The starting design is an 85-residue helical minibinder that lays its first two helices against its target, the chi subunit of DNA polymerase III from Burkholderiales.

Target sequence: MEERRRQGRDRATRAPAAGIPAWRVRCTGRRDEGTRQGSPQGAPGLSAVQASSTAEVAFHFNVPDRVDYTARLLRKAWGQGARCQVLAADEELAQIDDSLWLRFPGEFLAHSVDADPEAVRRRSPLHLGRLASAGVSVRIILDGGDPGELLHGVRRVIEVVGADEADRERARHRWRAYRQLGIEPQRHDLSGK

Starting binder: NEEIKKELRRLVKILKALAEYLKKKQEQLQSASEEEQEKIREQLEYAYDYLENLIERYEGSGKIGKVIVKAFKSKLQALRRRARQ

Folding the sequences together gives this model.
Amino acid sequence: MEERRRQGRDRATRAPAAGIPAWRVRCTGRRDEGTRQGSPQGAPGLSAVQASSTAEVAFHFNVPDRVDYTARLLRKAWGQGARCQVLAADEELAQIDDSLWLRFPGEFLAHSVDADPEAVRRRSPLHLGRLASAGVSVRIILDGGDPGELLHGVRRVIEVVGADEADRERARHRWRAYRQLGIEPQRHDLSGK
Amino acid sequence: NEEIKKELRRLVKILKALAEYLKKKQEQLQSASEEEQEKIREQLEYAYDYLENLIERYEGSGKIGKVIVKAFKSKLQALRRRARQ
Repeated sequence: MEERRRQGRDRATRAPAAGIPAWRVRCTGRRDEGTRQGSPQGAPGLSAVQASSTAEVAFHFNVPDRVDYTARLLRKAWGQGARCQVLAADEELAQIDDSLWLRFPGEFLAHSVDADPEAVRRRSPLHLGRLASAGVSVRIILDGGDPGELLHGVRRVIEVVGADEADRERARHRWRAYRQLGIEPQRHDLSGK
Repeated sequence: NEEIKKELRRLVKILKALAEYLKKKQEQLQSASEEEQEKIREQLEYAYDYLENLIERYEGSGKIGKVIVKAFKSKLQALRRRARQ
């Protein structure tokens, strides 16, 4: 009956309506794997991540407000049906939680935190904390997590780096750790945008 | 205690977000095509299911406020019933 609507574009935003626990939303952007339109000019590229056997790592530098930036990344991921996990300090996770509920009026950006029941965590495409359910395809890192373990089972890792020296120093150590694992991280500088 | 107050404030925020979402979706339903209406209903059912599962966490804690939890569940069910009209 409604096949015409599905023909215009894949329904990457289709929510799980039937209570099926293995809900999946297509992560297809507007381009195929063989065509790279994601510019390295510092544009946020979360939605351009494709399913790949090898995880990509990107460092987003000079982010003036990491909490706000992360909330906006998560909103974009929500609209594209990506499953995301965020690792950050507890206070940053609480601020992101508030931002997702309060800063986008008229939207219901359902997400979970570690304190939520497993049933909520399993059904949430976005998770703030360590206890994410299976099927995470993107990890967003403000603080914590071992680079070697962060790469398992995901298509993309995004390191969100503020402009201050402490953040840059932590980013340098983590950048080297990814390279020792054989990963060549990508660089996105937010100051020129 | 402060932990209980924090969790109650969070639940109120989520219910407020749901109420604003419902209002926006109801406005969209007035001019939506049949396909869009079905998509909107699926989105709303997802939101209701999410909040229902979250409220179960508070109910299971056994903390003061079983009356409050029941009120939240009643409010949620009333919102859900209205959205199906």

The binder's first helix sets Ile14, Ala17, Leu18 and Tyr21 around the target's Trp101 and Phe108, while binder Arg10 and Lys13 pair with target aspartates. From the second helix, Tyr50 reaches the same aromatic patch. All structures and binding effects here are computed, not measured. Each variant modifies the running best, initially this design.

## Variant 1

Problem: Evaluate the effect of leucine 54 to isoleucine and arginine 57 to methionine on predicted affinity. Binder Leu54 grazes target Asp116 and Val120; binder Arg57 contacts target Ala115 and Pro117 and forms a salt bridge with Asp116.

Solution: Predicted affinity increases, and both substitutions are kept. The binder shifts, resting Ile54 on target Val120 and Met57 on target Pro117. Nonpolar packing seems to outweigh the lost salt bridge, though neither substitution is tested alone.

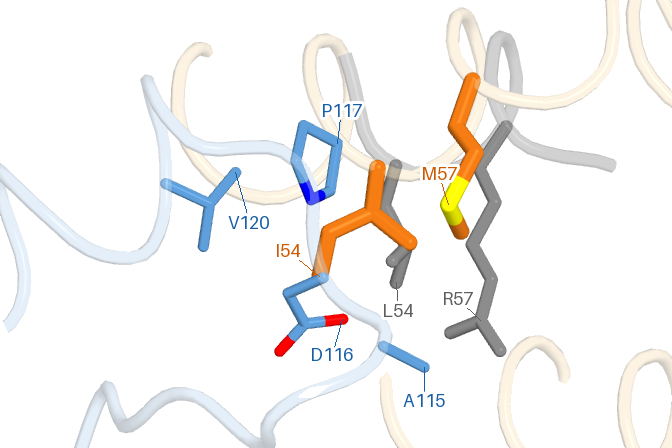
Substitutions to Ile54 and Met57 (old side chains gray, new orange) beside target Ala115, Asp116, Pro117 and Val120 (blue). Each close-up shows one of several predicted models, with close polar atoms joined by dashes; the description keeps to bonds found in a majority of the models.

## Variant 2

Problem: Binder Arg10 pairs with target Asp97 and Asp116, and binder Tyr21 lies against target Glu107 and Phe108. Does arginine 10 to lysine with tyrosine 21 to arginine make a stronger predicted binder than the running best, or a weaker one?

Solution: A far weaker one is predicted. No reliable bound arrangement emerges. A charge may suit target Phe108 poorly, but either substitution could be responsible.

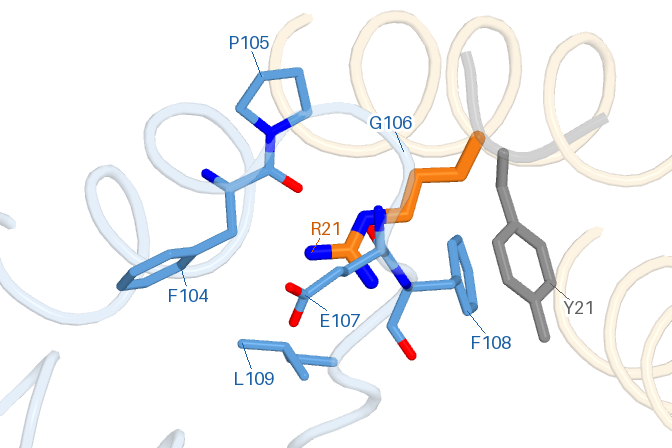
Tyrosine 21 to arginine, overlaid on the earlier pose near target Glu107 and Phe108.

## Variant 3

Problem: Binder Arg10 bridges target Asp97 and Asp116; binder Tyr46 touches target Trp23, Arg24 and Ala110 and hydrogen-bonds to Arg123's backbone. True or false: arginine 10 to lysine with tyrosine 46 to lysine would cost some predicted binding.

Solution: True, predicted binding is lost. The binder moves, Lys10 keeps only target Asp116, and Lys46 finds no lasting partner. Either loss might contribute.

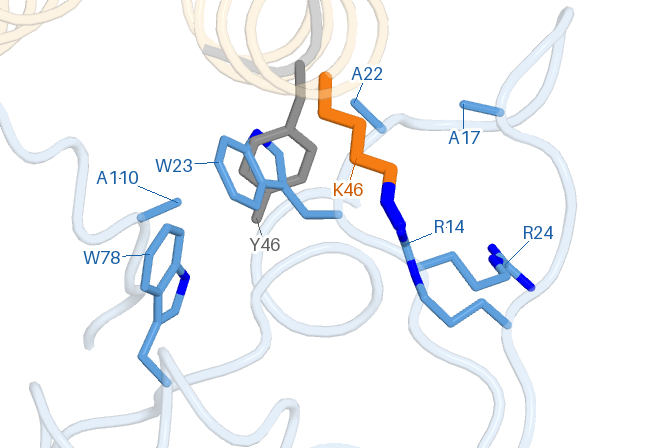
Tyrosine 46 to lysine, with target Trp23, Arg24, Trp78 and Ala110.

## Variant 4

Problem: Evaluate the effect of tyrosine 46 to phenylalanine and isoleucine 54 to leucine on computed affinity. Binder Tyr46 hydrogen-bonds to target Arg123's backbone, and binder Ile54 meets target Val120.

Solution: There is no discernible computed effect, so the running best stands. Binder Phe46 contacts target Trp78, Ala110 and Arg123, and binder Leu54 retains target Val120. Similar shapes apparently suffice, even without the hydrogen bond.

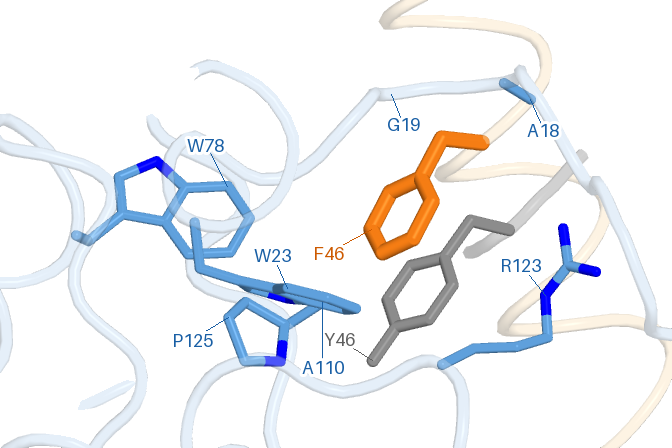
Tyrosine 46 to phenylalanine, with target Trp23, Trp78, Ala110 and Arg123.

## Variant 5

Problem: Binder Tyr46 touches target Trp23, Arg24 and Ala110, and binder Ala47 sits on target Phe108. Is the variant with tyrosine 46 to tryptophan and alanine 47 to glycine modelled as stronger or weaker?

Solution: It is modelled as much weaker. Binder Trp46 reaches target Pro21, Trp78, Phe108 and Ala110, but binder Gly47 loses contact, and binder Tyr50 stops packing against target Trp101 and His111. The larger ring may displace the helix, while glycine may loosen it.

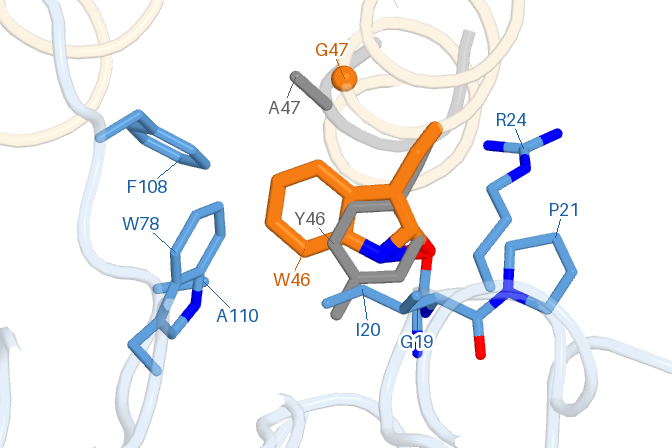
Substitutions to Trp46 and Gly47 near target Trp78, Phe108 and Ala110, with the old binder overlaid on the new pose.

## Variant 6

Problem: Binder Tyr21 covers target Glu107 and Phe108. True or false: tyrosine 21 to arginine alone would cost some predicted binding.

Solution: True, predicted binding falls sharply. No dependable complex is found, so this substitution alone could explain variant 2. The ring's packing probably matters more than any attraction between arginine and target Glu107.

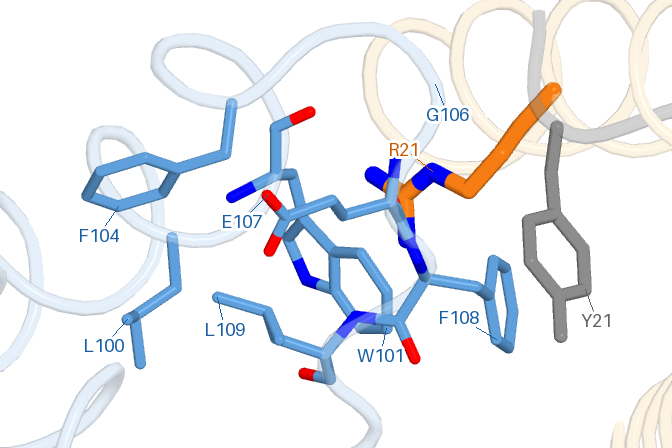
Tyrosine 21 to arginine, overlaid on the earlier pose near target Trp101, Glu107 and Phe108.

## Variant 7

Problem: Evaluate the effect of arginine 10 to valine and glutamate 42 to leucine on expected affinity. Binder Arg10 pairs with target Asp97 and Asp116; binder Glu42 skims target Arg24.

Solution: Expected affinity decreases greatly, and the binder's placement becomes uncertain. Valine's inability to form salt bridges is a plausible cause, though the leucine may share responsibility.

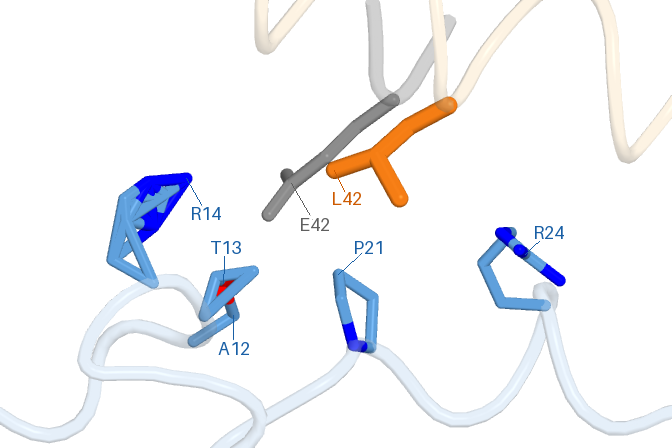
Glutamate 42 to leucine, overlaid on the earlier pose near target Arg14, Pro21 and Arg24.

## Variant 8

Problem: Binder Glu42 brushes target Arg24, and binder Glu45 has no regular target partner. Do glutamate 42 to isoleucine and glutamate 45 to arginine give a stronger predicted binder or a weaker one?

Solution: A much weaker one is predicted. Neither new side chain engages the target, yet the binder shifts and its Ile54 leaves target Val120. Contacts at the substituted positions do not explain this.

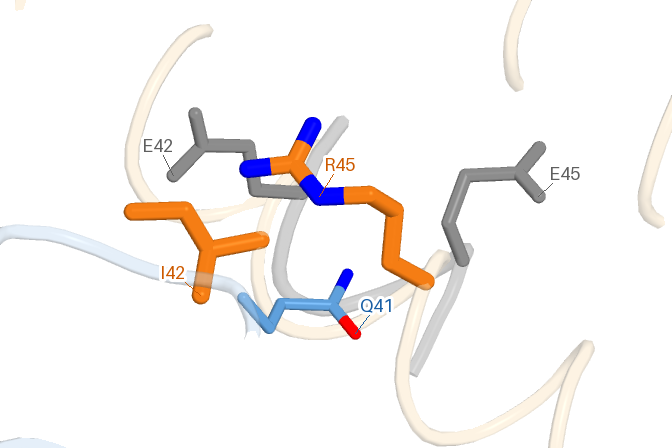
Substitutions to Ile42 and Arg45 with target Gln41, the old binder overlaid on the new pose.

## Variant 9

Problem: Binder Asp49 grazes target Arg26 and Arg123, and binder Ile54 rests on target Val120. True or false: aspartate 49 to glutamate with isoleucine 54 to tryptophan would cost some computed binding.

Solution: True, computed binding is lost. Binder Glu49 gains a salt bridge to target Arg123, and binder Trp54 spans target Asp116 and Val120. However, binder Ala17 and Tyr50 lose packing against target Phe108 and His111, respectively. Added bulk at the edge may disturb the central fit.

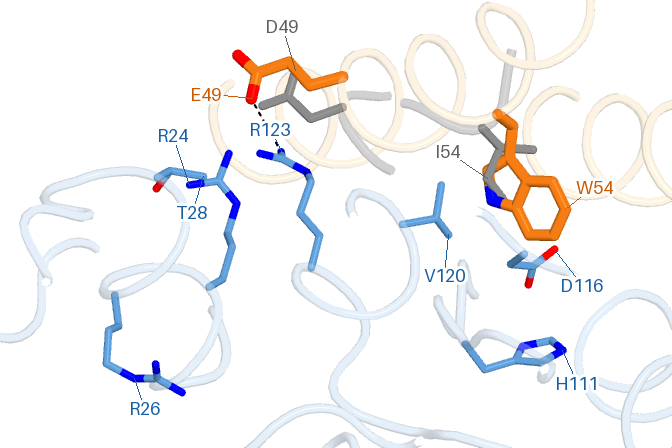
Substitutions to Glu49 and Trp54, with target His111, Asp116, Val120 and Arg123.

## Variant 10

Problem: Binder Leu18 presses against target Phe108. Evaluate the effect of leucine 18 to aspartate on predicted affinity.

Solution: Predicted affinity drops steeply, leaving no trustworthy model of the complex. Aspartate likely removes hydrophobic packing and places a charge where shedding water is costly.

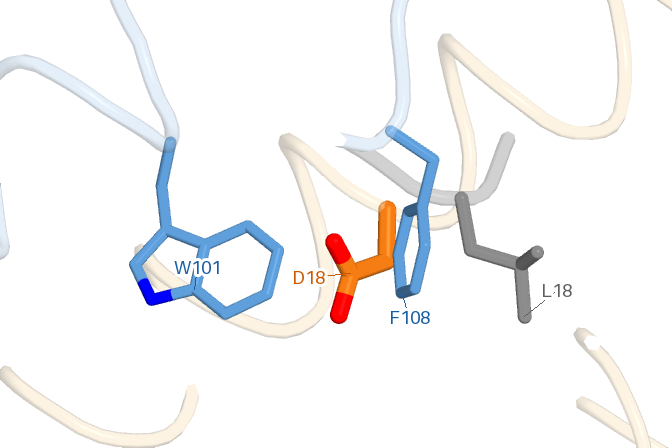
Leucine 18 to aspartate, overlaid on the earlier pose near target Trp101 and Phe108.

## Variant 11

Problem: Binder Tyr48 makes no consistent target contact; binder Asn53 skims target Pro117, Ala119, Val120 and Arg123. Is tyrosine 48 to phenylalanine with asparagine 53 to alanine predicted to give a stronger binder or a weaker one?

Solution: A stronger one is predicted, and both substitutions carry forward. The binder resettles with Ala53 against target Arg123, though some contacts go, including binder Arg10's bridge to target Asp97. Small, helix-favoring alanine may seat better, but binder Phe48 could contribute indirectly.

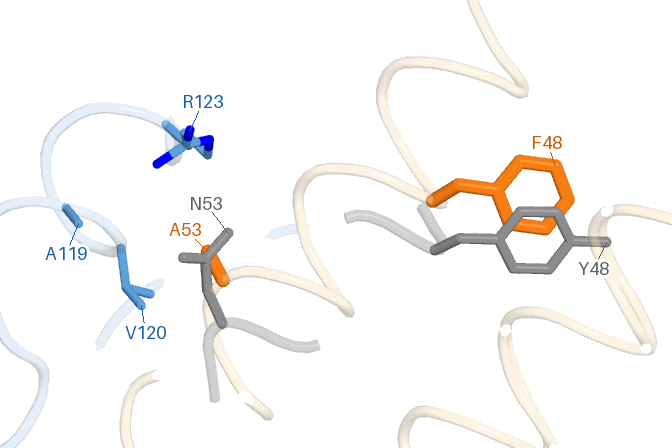
Substitutions to Phe48 and Ala53, with target Ala119, Val120 and Arg123.

## Variant 12

Problem: Binder Tyr46 now touches target Ala110 and hydrogen-bonds to Arg123's backbone. True or false: tyrosine 46 to lysine would cost some predicted binding.

Solution: False; it gains predicted binding and is kept. Lys46 itself holds no stable contact, but the binder shifts, bringing its Tyr50, Leu51 and Ala53 against target Arg123, Phe108 and Ala119, respectively. Removing the ring may let the helix settle. Variant 3's loss could therefore reflect binder Lys10 or the earlier background.

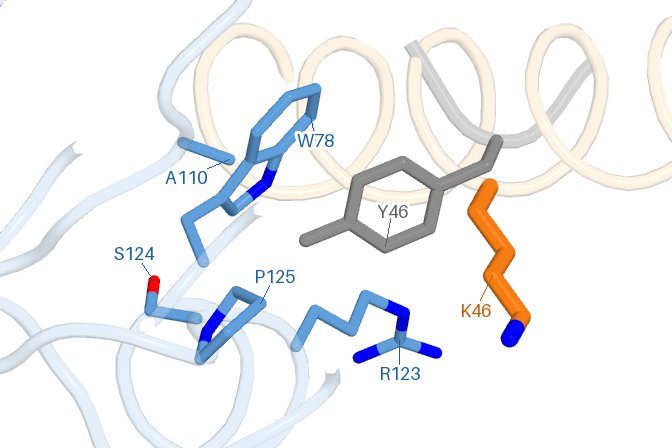
Tyrosine 46 to lysine, with target Trp78, Ala110 and Arg123.

## Variant 13

Problem: Evaluate the effect of leucine 18 to phenylalanine and arginine 80 to tryptophan on modelled affinity. Binder Leu18 meets target Phe108; Arg80, on the binder's third helix, has no lasting target partner.

Solution: Modelled affinity is about unchanged, and neither substitution is kept. Binder Phe18 retains target Phe108, and binder Trp80 reaches target Trp23 and Cys27. The accompanying shift parts binder Ala53 from target Ala119, so gains and losses may cancel.

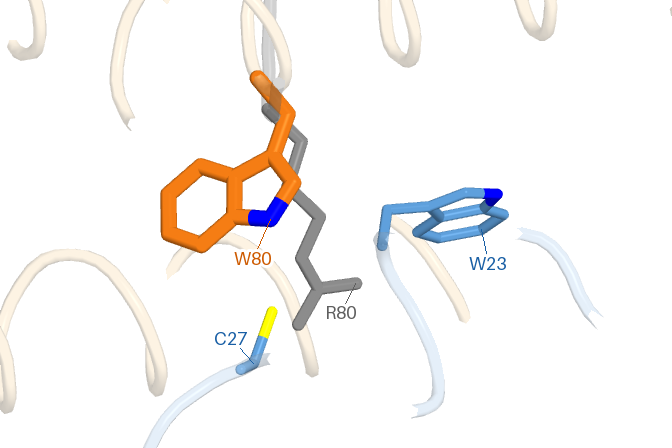
Arginine 80 to tryptophan near target Trp23 and Cys27, with the old binder overlaid on the new pose.

## Variant 14

Problem: Binder Ala47 abuts target Phe108, and binder Ile54 abuts target Val120. Do alanine 47 to lysine and isoleucine 54 to alanine give a stronger predicted binder or a weaker one?

Solution: A far weaker one is predicted. Binder Lys47 touches target Phe108 and hydrogen-bonds to its backbone, but binder Leu51 loses that residue, and binder Ala54 scarcely reaches target Val120. Crowding at one position and a gap at the other may both hurt.

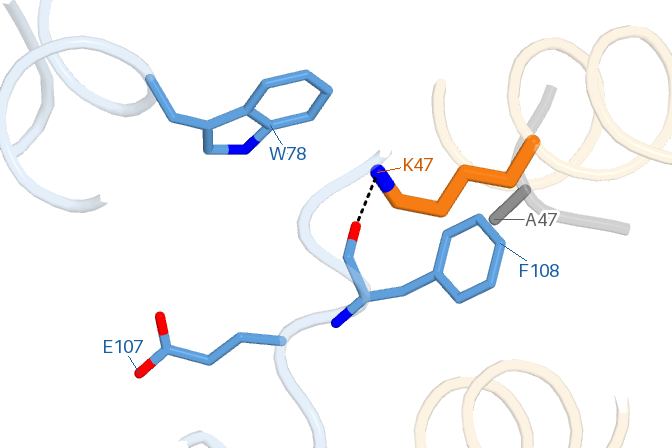
Alanine 47 to lysine, with target Trp78, Glu107 and Phe108.

## Variant 15

Problem: Binder Glu20 brushes target Pro105 and Gly106; binder Ala53 nestles among target Ala119, Val120 and Arg123. True or false: glutamate 20 to glutamine with alanine 53 to asparagine would cost some computed binding.

Solution: True, much computed binding is lost. Binder Gln20 stays peripheral, and binder Asn53 keeps only target Arg123. The binder moves, its Arg10 gaining contacts while its Leu51 leaves target Phe108. Together with variant 11, this suggests that position 53 suits a small side chain, though neither variant isolates it.

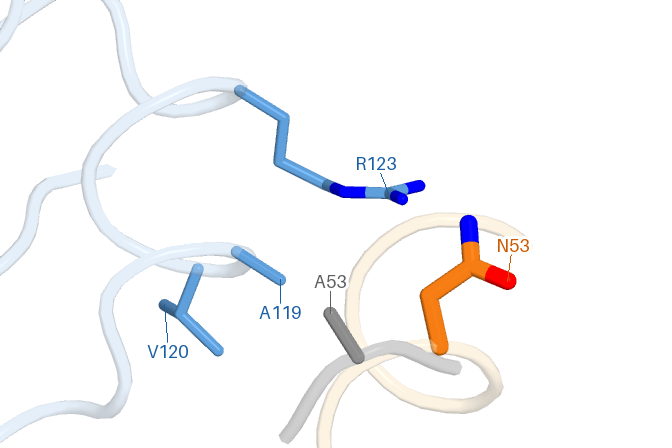
Alanine 53 to asparagine, with target Ala119, Val120 and Arg123.

## Variant 16

Problem: Binder Lys24 lies against target Gly106. Evaluate the effect of lysine 24 to isoleucine on predicted affinity.

Solution: Predicted affinity decreases greatly. Binder Ile24 touches target Pro105 and Gly106, but binder Leu51 loses target Phe108, and binder Ala53 loses target Ala119 and Val120. A stiff, branched side chain on this loop may lever the second helix away.

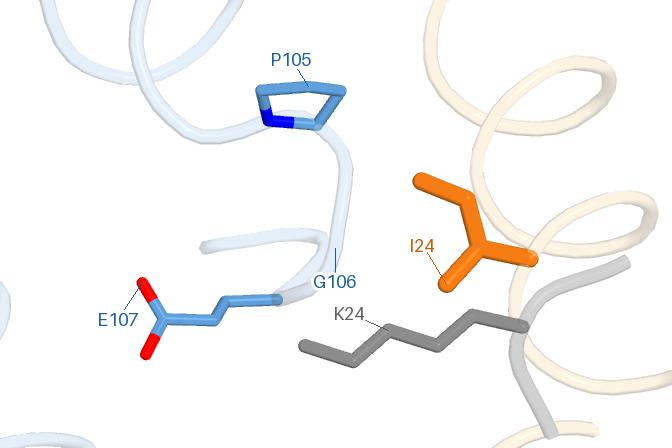
Lysine 24 to isoleucine, with target Pro105, Gly106 and Glu107.

## What the target favors

The best design is variant 12, which carries Lys46, Phe48, Ala53, Ile54 and Met57 and is predicted to bind far better than the start.

Final binder: NEEIKKELRRLVKILKALAEYLKKKQEQLQSASEEEQEKIREQLEKAFDYLEAIIEMYEGSGKIGKVIVKAFKSKLQALRRRARQ

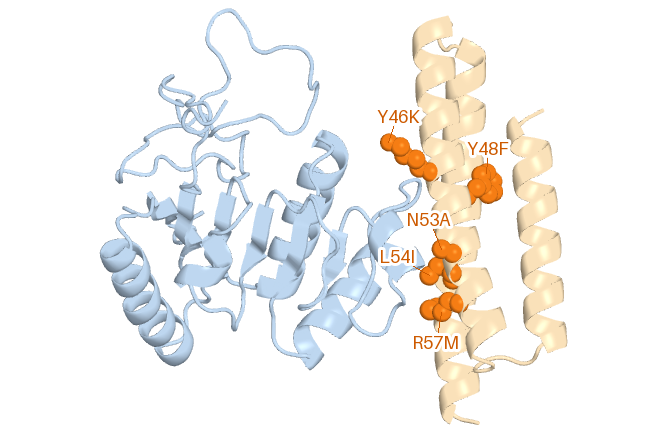
The final complex, target pale blue and binder pale orange, with side chains that differ from the start as orange spheres.

The predictions favor a nonpolar cradle for target Trp101 and Phe108, built from binder Ile14, Ala17, Leu18, Tyr21, Ala47, Tyr50 and Leu51. Alongside it, positive binder Arg10 and Lys13 pair with target Asp116 and Asp98, and flexible binder Lys24 meets the target loop at Gly106. Target residues 116 to 123 appear to suit a small side chain at binder position 53 and medium hydrophobic ones at 54 and 57. Binder position 46 needs no ring in this final setting.

The predictions most clearly disfavor aspartate at binder position 18, arginine at 21 and isoleucine at 24. Paired substitutions also caution against replacing binder Arg10, Glu42 or Ala47, or making position 54 very large or very small. Overall, they favor keeping both helices seated over adding a contact that disturbs their fit.